# Nanobody replacements against a Natrinema DUF7344 protein

The target is a DUF7344 domain-containing protein from Natrinema, possibly a single domain of it.

Target sequence: MRQPHSTHLETDTVFAILSNPTDRSVVRYLCTVRETTVRELARQIATSERNDAPSEAGPTARPAVVTALHHNHLPRLDTHAVVSYDDSADNVTRGANFEEIEAFVEPLEARHVE

Starting nanobody (numbered sequentially, like the target): QVQLVESGGGPVEAGGSLRLSCAASGRISSNMLMAWFRQAPGKEREFLSVLMLSSGLTSIADSVKGRFTMSRDPAKITVYLQMNGLKPEDTAVYYCAAIDLLRLNNVYTAEEYDDWGQGTQVTVSS

Predicted starting complex, target first:
């Protein structure tokens, strides 16, 4: 059954997202920035997974990661309102349900207490 | 290092109920997940449920959904597995496990969990 105004994440959805490293990385990065692009997101994920320095050590985002974000991860996260993904504008922001999942994910060390 | 001690297992007749407990002690983090697995003789460990200790958020495996529920006592670092409508195929050793959410890659895979109890036997007679 589909609710007209889904404003709540199902528990199984939260655990499914958090157990997917790419989805979890998207959520973690959006904890540190409120808005990003698919290319920048792919670059941050590739840098983290390769253990590369965050300086300009790596190349641009890998096409495979960009494709997976565009066709798989971001549409799924958008469906659950965890992100707001405008595929025509290459823009990713926090969705209406982001705060629900943010409570279960610790951001980078800069944010530990509110 | 987290120490986990399960209790509450034992024999039960089919259709009956049991409540398992898992008490945690040691270095408890705010990001700790606690899970229940079971292992029947000659089988791999099977995921049953997971609970996020800080919030009480739980997820239950489809195979036992509607019969098993997981909960916590926030005053103690203790989680419970309430098992109703028990069947002979539920006969197994039941294990409590723990992991930090930030280190999690697959909540359903036993190998992901850092800390384990010794297990408690549940035997369901037909």
């Amino acid at each position: 059954m589909r609710q007209p105004h889904s404003t709540h994440l199902e528990t199984d959805t939260v655990f499914a997202i958090l157990s997917n490293p790419t989805d979890r990385s998207v959520v973690r990065y959006l904890c540190t920035v409120r808005e990003t692009t698919v290319r920048e997101l792919a670059r941050q994920i590739a840098t983290s997974e390769r253990n590369d320095a965050p300086s300009e050590a790596g190349p641009t985002a890998r096409p495979a990661v960009v494709t997976a974000l565009h066709h798989n991860h971001l549409p799924r996260l958008d469906t659950h309102a965890v992100v707001s993904y405008d595929d025509s504008a290459d823009n990713v922001t926090r969705g209406a349900n982001f705060e629900e999942i943010e409570a279960f994910v610790e951001p980078l060390e800069a944010r530990h207490v509110e | 290092q987290v120490q986990l001690v399960e209790s509450g297992g034992g024999p039960v007749e089919a259709g009956g109920s049991l409540r398992l407990s898992c008490a945690a002690s040691g270095r408890i983090s705010s990001n700790m997940l606690m899970a229940w697995f079971r292992q029947a003789p000659g089988k791999e460990r099977e995921f049953l449920s997971v609970l996020m200790l800080s919030s009480g958020l739980t997820s239950i495996a489809d195979s036992v959904k509607g019969r098993f529920t997981m909960s916590r006592d926030p005053a103690k670092i203790t989680v419970y597995l309430q098992m109703n409508g028990l069947k002979p195929e539920d006969t197994a050793v039941y294990y409590c496990a723990a992991i930090d959410l930030l280190r999690l890659n697959n909540v359903y895979t036993a190998e992901e969990y850092d800390d384990w109890g010794q297990g408690t036997q549940v035997t369901v007679s037909s």

All structures and outcomes here are computed from a structural model and have not been checked by measurement.

## Trial 1: L33N + L102T

With L33N in CDR1 and L102T in CDR3, computed binding goes down sharply. In the starting design, binder L33 rests against target F15 and binder L102 against target E106. The variant has no reliable pose, so its contacts cannot be read. Both replacements remove hydrophobic surface, a plausible cost, but their effects cannot be separated. The starting design remains the reference.

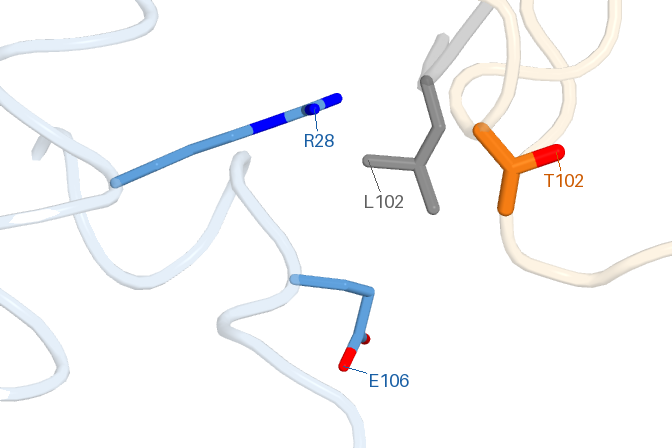
L102T is overlaid on the earlier design's pose beside target R28 and E106, with the old side chain gray, the new one orange and target residues blue. Here and below, any dashes link polar atoms that lie close in one sampled model; the text goes by what most predictions agree on, which may be fewer bonds.

## Trial 2: S30Q + Y108F

Computed binding goes up with S30Q in CDR1 and Y108F in CDR3. Binder S30 has no lasting contact, and the longer Q30 only grazes target E109. Neither Y108 nor F108, which lacks its hydroxyl, holds a steady contact in this comparison.

Elsewhere, binder V107 gains packing against target F15, while binder D62 comes near the like-charged target D12. The new packing may help, but the contacts do not show which replacement matters. Both are carried forward in the new reference.

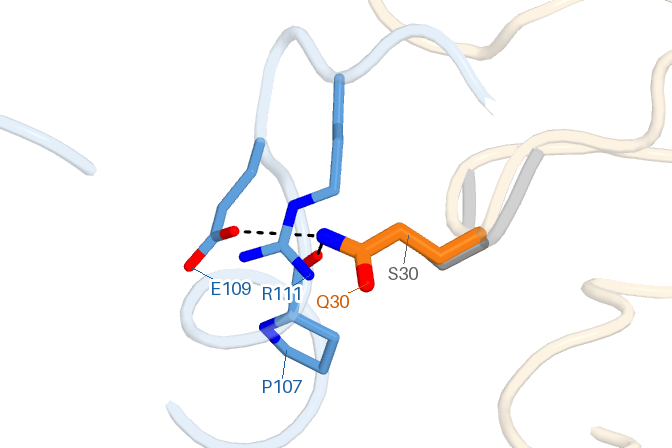
S30Q is shown with target P107, E109 and R111, with the old binder superimposed on the new pose.

## Trial 3: S55K + T58Q

The CDR2 pair S55K + T58Q makes computed binding go down. Binder K55 lies against target F104 as the serine does, and Q58 keeps the backbone hydrogen bond to target T11. The longer side chains thus find no new partners, and binder V107 loses its packing on target S19. That loss may contribute, though the local contacts explain little. Neither replacement is kept.

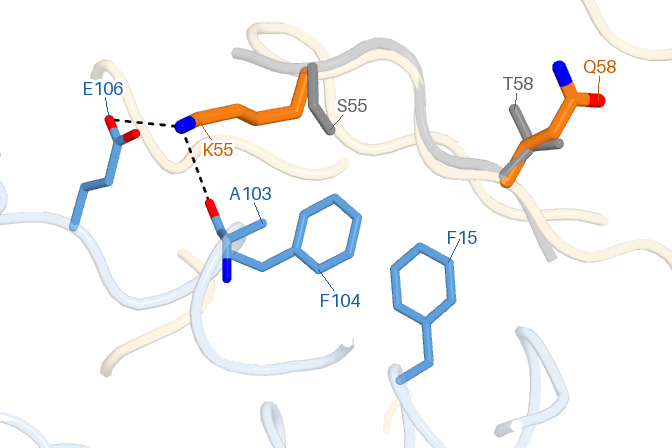
S55K and T58Q are shown with target F15, A103, F104 and E106.

## Trial 4: R27P

R27P in CDR1 leaves computed binding about level. Binder R27 only brushes target H112 and V113, and the proline makes no steady contact. Losing a positive charge and stiffening the backbone both seem tolerable at this peripheral position. The reference keeps R27.

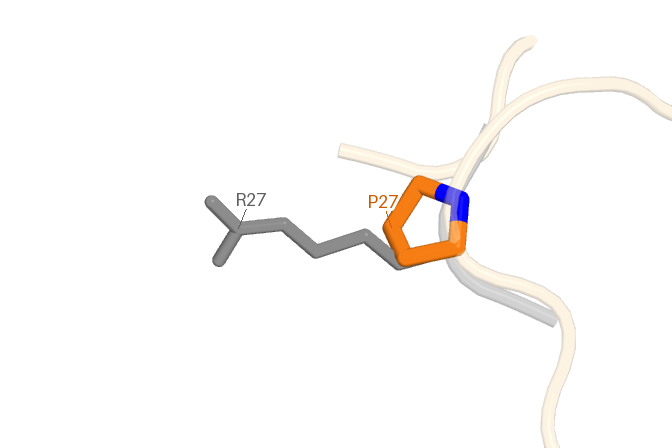
R27P is shown with the old binder superimposed on the new pose and no target residue near enough to draw.

## Trial 5: L57H

Computed binding goes down steeply on L57H in CDR2. Binder L57 nestles among target T11, V14, F15 and F104, a largely hydrophobic patch on the helices. With histidine, the model cannot place the binder confidently. A flat, polar ring probably fits this patch poorly and buries nitrogens that need hydrogen-bond partners. Because the replacement is made alone, the loss belongs to position 57, and the leucine stays.

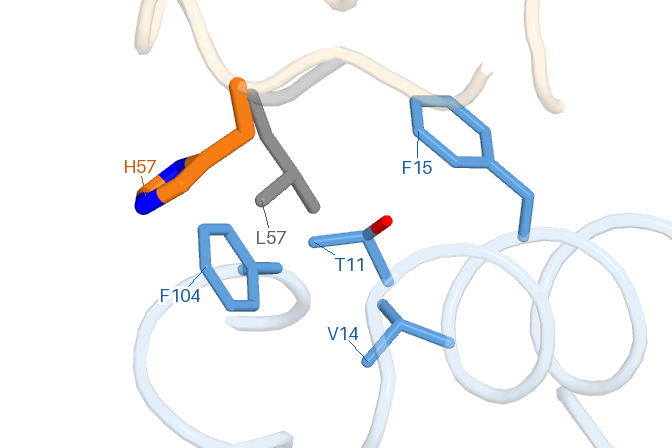
L57H is overlaid on the earlier design's pose among target T11, V14, F15 and F104.

## Trial 6: L102R + N105D

When L102R and N105D enter CDR3 together, computed binding goes down. In the reference, binder L102 hydrogen-bonds through its backbone to target R24 and lies against target L108. R102 gives up both contacts and instead packs on R24, bringing positive charges together. Binder N105 rests on target P21, whereas D105 has no stable contact.

Binder V107 also leaves target S19, and the like-charge approach of binder D62 to target D12 disappears. Repulsion at 102 and lost packing at 105 are both plausible causes. The pair is dropped.

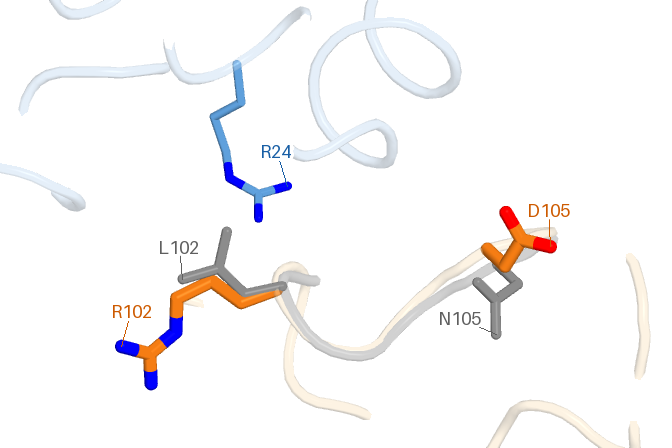
L102R and N105D are shown with target R24, with the old binder superimposed on the new pose.

## Trial 7: Q30M + S59N

Q30M in CDR1 and S59N in CDR2 send computed binding down. The pose shifts, and binder M30 packs on target L108 where Q30 only skims target E109. Binder S59 hydrogen-bonds to target D12 and packs on D12 and F15, but N59 retains only the F15 contact.

CDR1 gains backbone hydrogen bonds, from binder G26 to target V113 and from binder I28 to target R111. Meanwhile binder T58 loses its bond to target T11, and binder V107 slips off target S19. The new contacts near the target's C-terminus apparently do not repay the losses on its helix. The reference is unchanged.

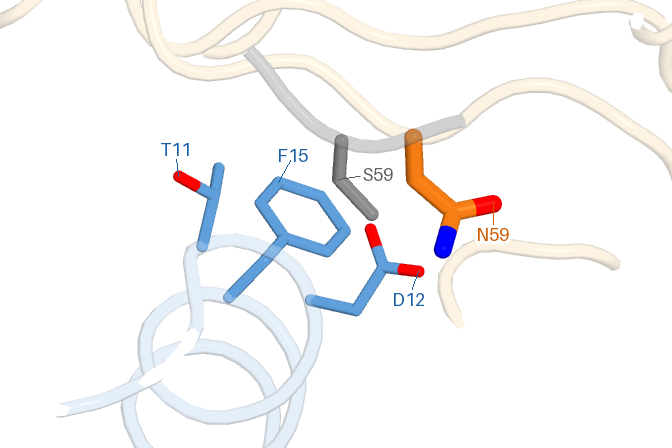
S59N is shown with target T11, D12 and F15.

## Trial 8: L57V

L57V in CDR2 takes computed binding far down. Binder L57 spans target T11, V14, F15 and F104, and the valine variant yields no dependable pose. Valine is hydrophobic, but it is shorter and branches next to the backbone. Together with L57H, this suggests that the patch needs leucine's reach and shape as well as its nonpolar character. L57 is retained.

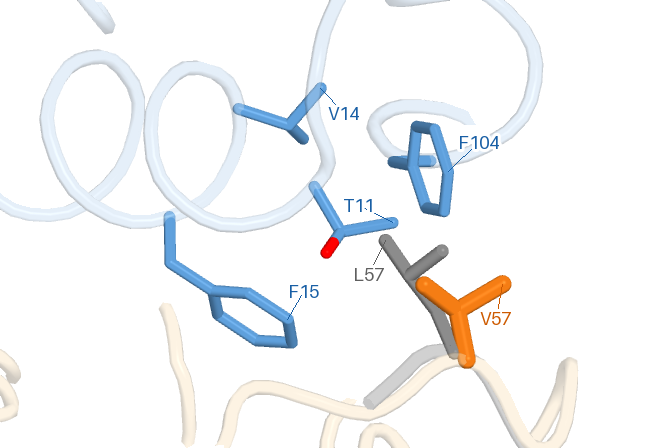
L57V is shown with target T11, V14, F15 and F104.

## Trial 9: S59I + N106R

Computed binding goes down heavily with S59I in CDR2 and N106R in CDR3. In the reference, binder S59 hydrogen-bonds to target D12 beside F15, and binder N106 lightly touches target S19. No trustworthy pose emerges for the variant. Isoleucine puts a bulkier group with no hydroxyl next to an acid, and arginine adds length and charge near S19. Either could disturb the fit, and neither is carried forward.

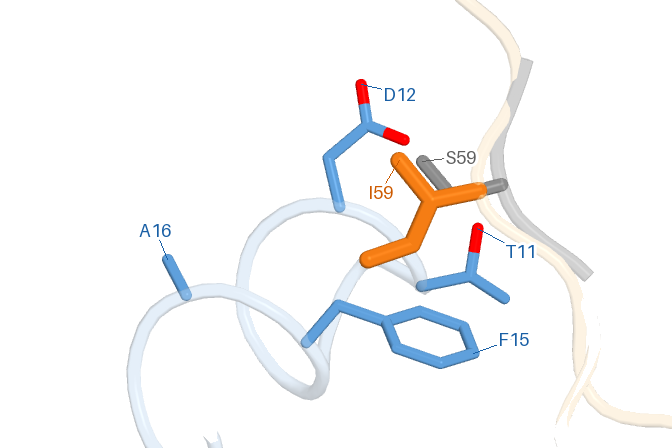
S59I is overlaid on the earlier design's pose with target T11, D12, F15 and A16.

## Trial 10: S59T

With S59T alone in CDR2, computed binding holds roughly steady. Binder T59 keeps the serine's packing on target D12 and F15 and adds packing on T11. Its hydrogen bonds now go to target T11 and the backbone of D12, and binder D62 no longer sits near that acid.

A small hydroxyl-bearing side chain seems to suit this spot. That fits the losses with asparagine and isoleucine, although each of those comes with another replacement. The reference keeps S59.

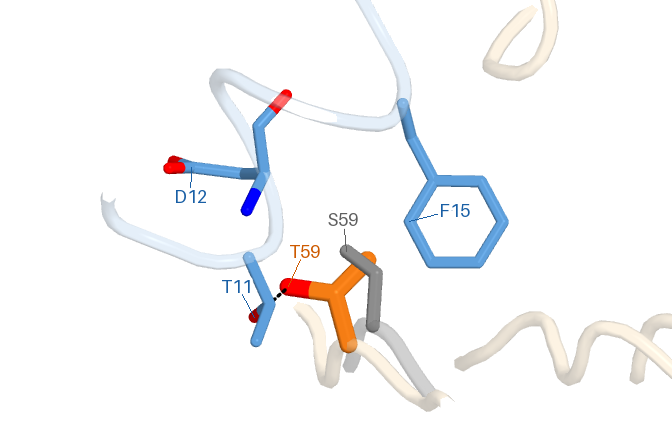
S59T is shown with target T11, D12 and F15.

## Trial 11: L102E

L102E in CDR3 barely moves computed binding. Binder L102's backbone bond to target R24 and its packing on target L108 give way to salt bridges from E102 to target R28 and R111. Binder L101 also gains packing on R24. An acid complements these arginines, but the lost contacts and the cost of stripping water from charged groups may cancel the benefit. The replacement is not adopted.

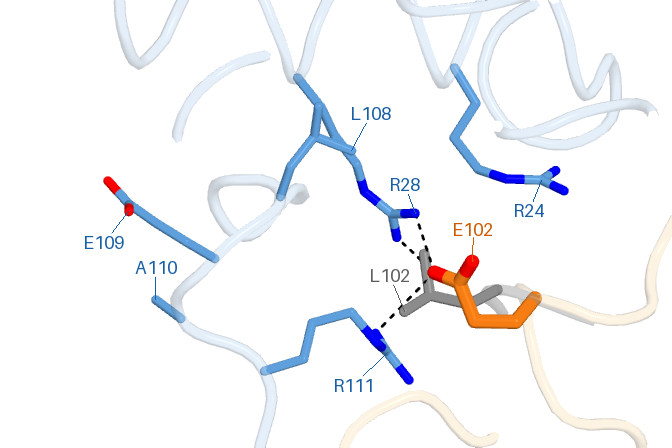
L102E is shown with target R24, R28, L108, E109, A110 and R111.

## Trial 12: L104S

For L104S in CDR3, computed binding goes up. Binder L104 packs on target S19 and hydrogen-bonds through its backbone to target R24. The serine keeps that bond and gives up the packing.

Binder L101 now takes up contact with S19, binder L102 packs on target R28, and binder Q30 settles against target E109. A small polar residue may suit these polar surroundings and let the loop seat more closely. This variant becomes the reference.

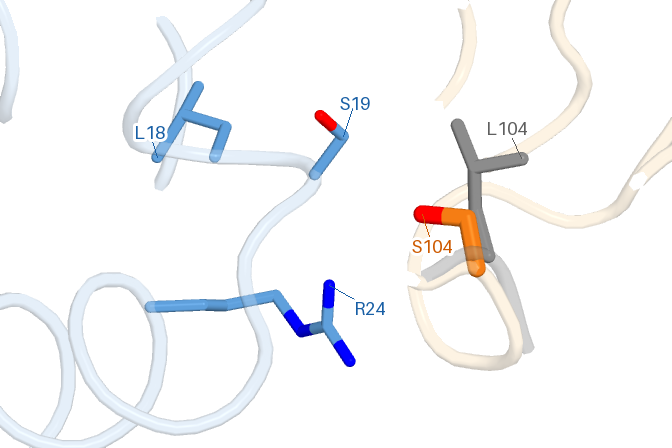
L104S is shown with target L18, S19 and R24.

## Trial 13: L102Y

Computed binding goes up with L102Y in CDR3. Binder Y102 preserves the leucine's backbone bond to target R24 and its packing on R28. It trades contact with target L108 for packing on R24 and a hydrogen bond to the backbone of target E106. In CDR1, binder Q30 and N31 lose contacts with target E109, and N31 also leaves target L108.

An aromatic ring can lie against arginines while its hydroxyl reaches a backbone partner. Tyrosine may therefore combine packing and polar bonding in a way that threonine, arginine and glutamate do not. Y102 joins the reference.

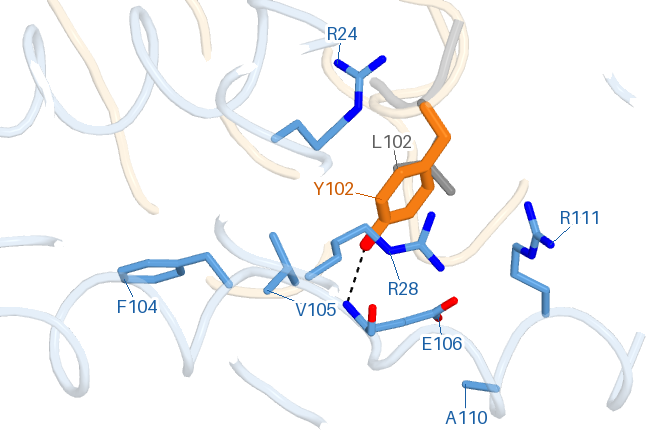
L102Y is shown with target R24, R28, F104, V105, E106, A110 and R111.

## Trial 14: N106S + F108R

The CDR3 pair N106S + F108R drives computed binding far down. In the current reference, binder N106 makes a backbone-to-backbone hydrogen bond with target S19, and binder F108 packs on target F15 and A16. S106 only grazes S19, while R108 trades the packing for a salt bridge with target D12. Binder S59 also loses its packing on D12. The new charge pair apparently cannot make up for these losses, though the blame cannot be divided between the replacements. Both are discarded.

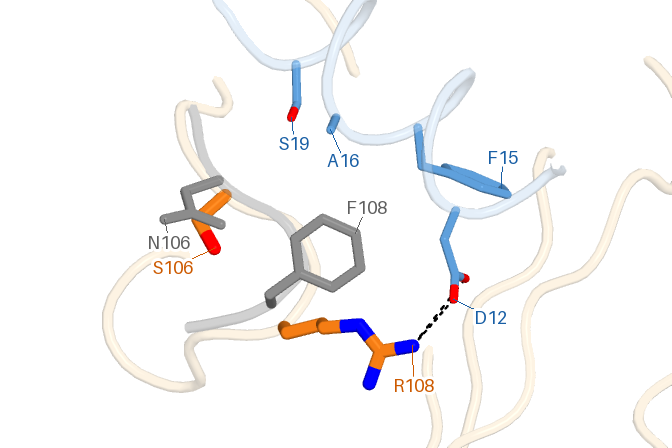
F108R and N106S are shown with target D12, F15, A16 and S19.

## Trial 15: N105G + F108L

With N105G + F108L in CDR3, computed binding goes down by a wide margin. Binder N105 bonds backbone to backbone with target S19 and rests on P21, whereas G105 only brushes them. Binder L108 holds none of the phenylalanine's contacts with target F15 and A16.

Binder L101 gains packing on target R24, but in CDR2, M52, T58 and S59 lose contacts with target F15, T11 and D12, respectively. Glycine may loosen the loop, and leucine may be a poor substitute for the ring, but neither effect is isolated. The reference stands.

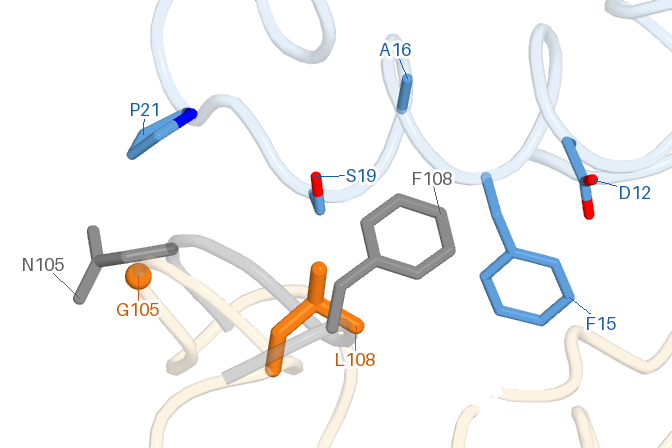
N105G and F108L are shown with target D12, F15, A16, S19 and P21.

## Trial 16: T58A

T58A in CDR2 leaves computed binding essentially unchanged. Binder A58 makes the same backbone hydrogen bond to target T11 as threonine, and as glutamine does in trial 3. This contact appears to depend little on the side chain. The reference keeps T58.

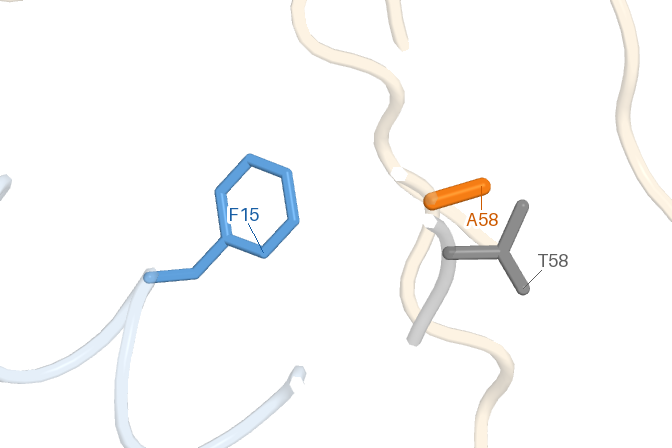
T58A is shown with target F15.

## The resulting design

The best design overall is the reference from trial 13, carrying S30Q + L102Y + L104S + Y108F. Its computed binding is far above that of the starting design, and its interface is predicted with moderate confidence.

Final sequence: QVQLVESGGGPVEAGGSLRLSCAASGRISQNMLMAWFRQAPGKEREFLSVLMLSSGLTSIADSVKGRFTMSRDPAKITVYLQMNGLKPEDTAVYYCAAIDLYRSNNVFTAEEYDDWGQGTQVTVSS

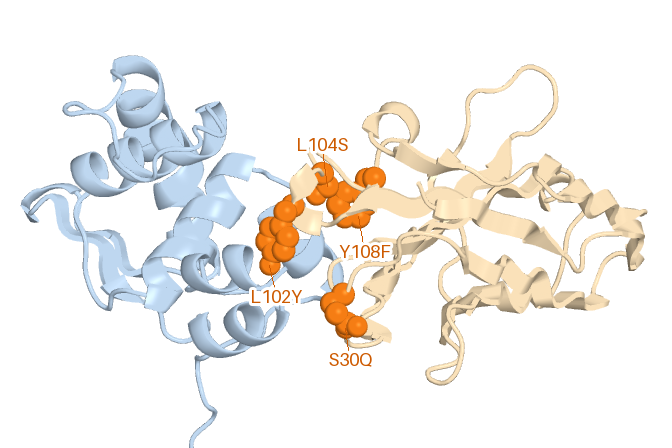
The whole final complex is shown with the target pale blue, the binder pale orange and the side chains that differ from the start as orange spheres.

## What this target wants from a binder

The predictions favor hydrophobic cover around target F15 and F104. Binder L57 is the clearest requirement, with support from V50, M52 and V107. Phenylalanine at binder 108 covers target F15 and A16, although the evidence for it comes from paired replacements. Beside target T11 and D12, they favor serine or threonine at binder 59, while position 58 contributes through its backbone.

Along target S19, P21, R24 and R28, the predictions favor a CDR3 held by backbone hydrogen bonds. Tyrosine at binder 102 and serine at 104 each raise computed binding on their own, and N105 and N106 pair with the backbone of target S19.

They disfavor a shorter or polar side chain at binder 57 and, less certainly, arginine at 102, bulkier residues at 59 and loss of the ring at 108. New salt bridges or peripheral CDR1 contacts bring no predicted gain where they come at the expense of existing packing and backbone bonds.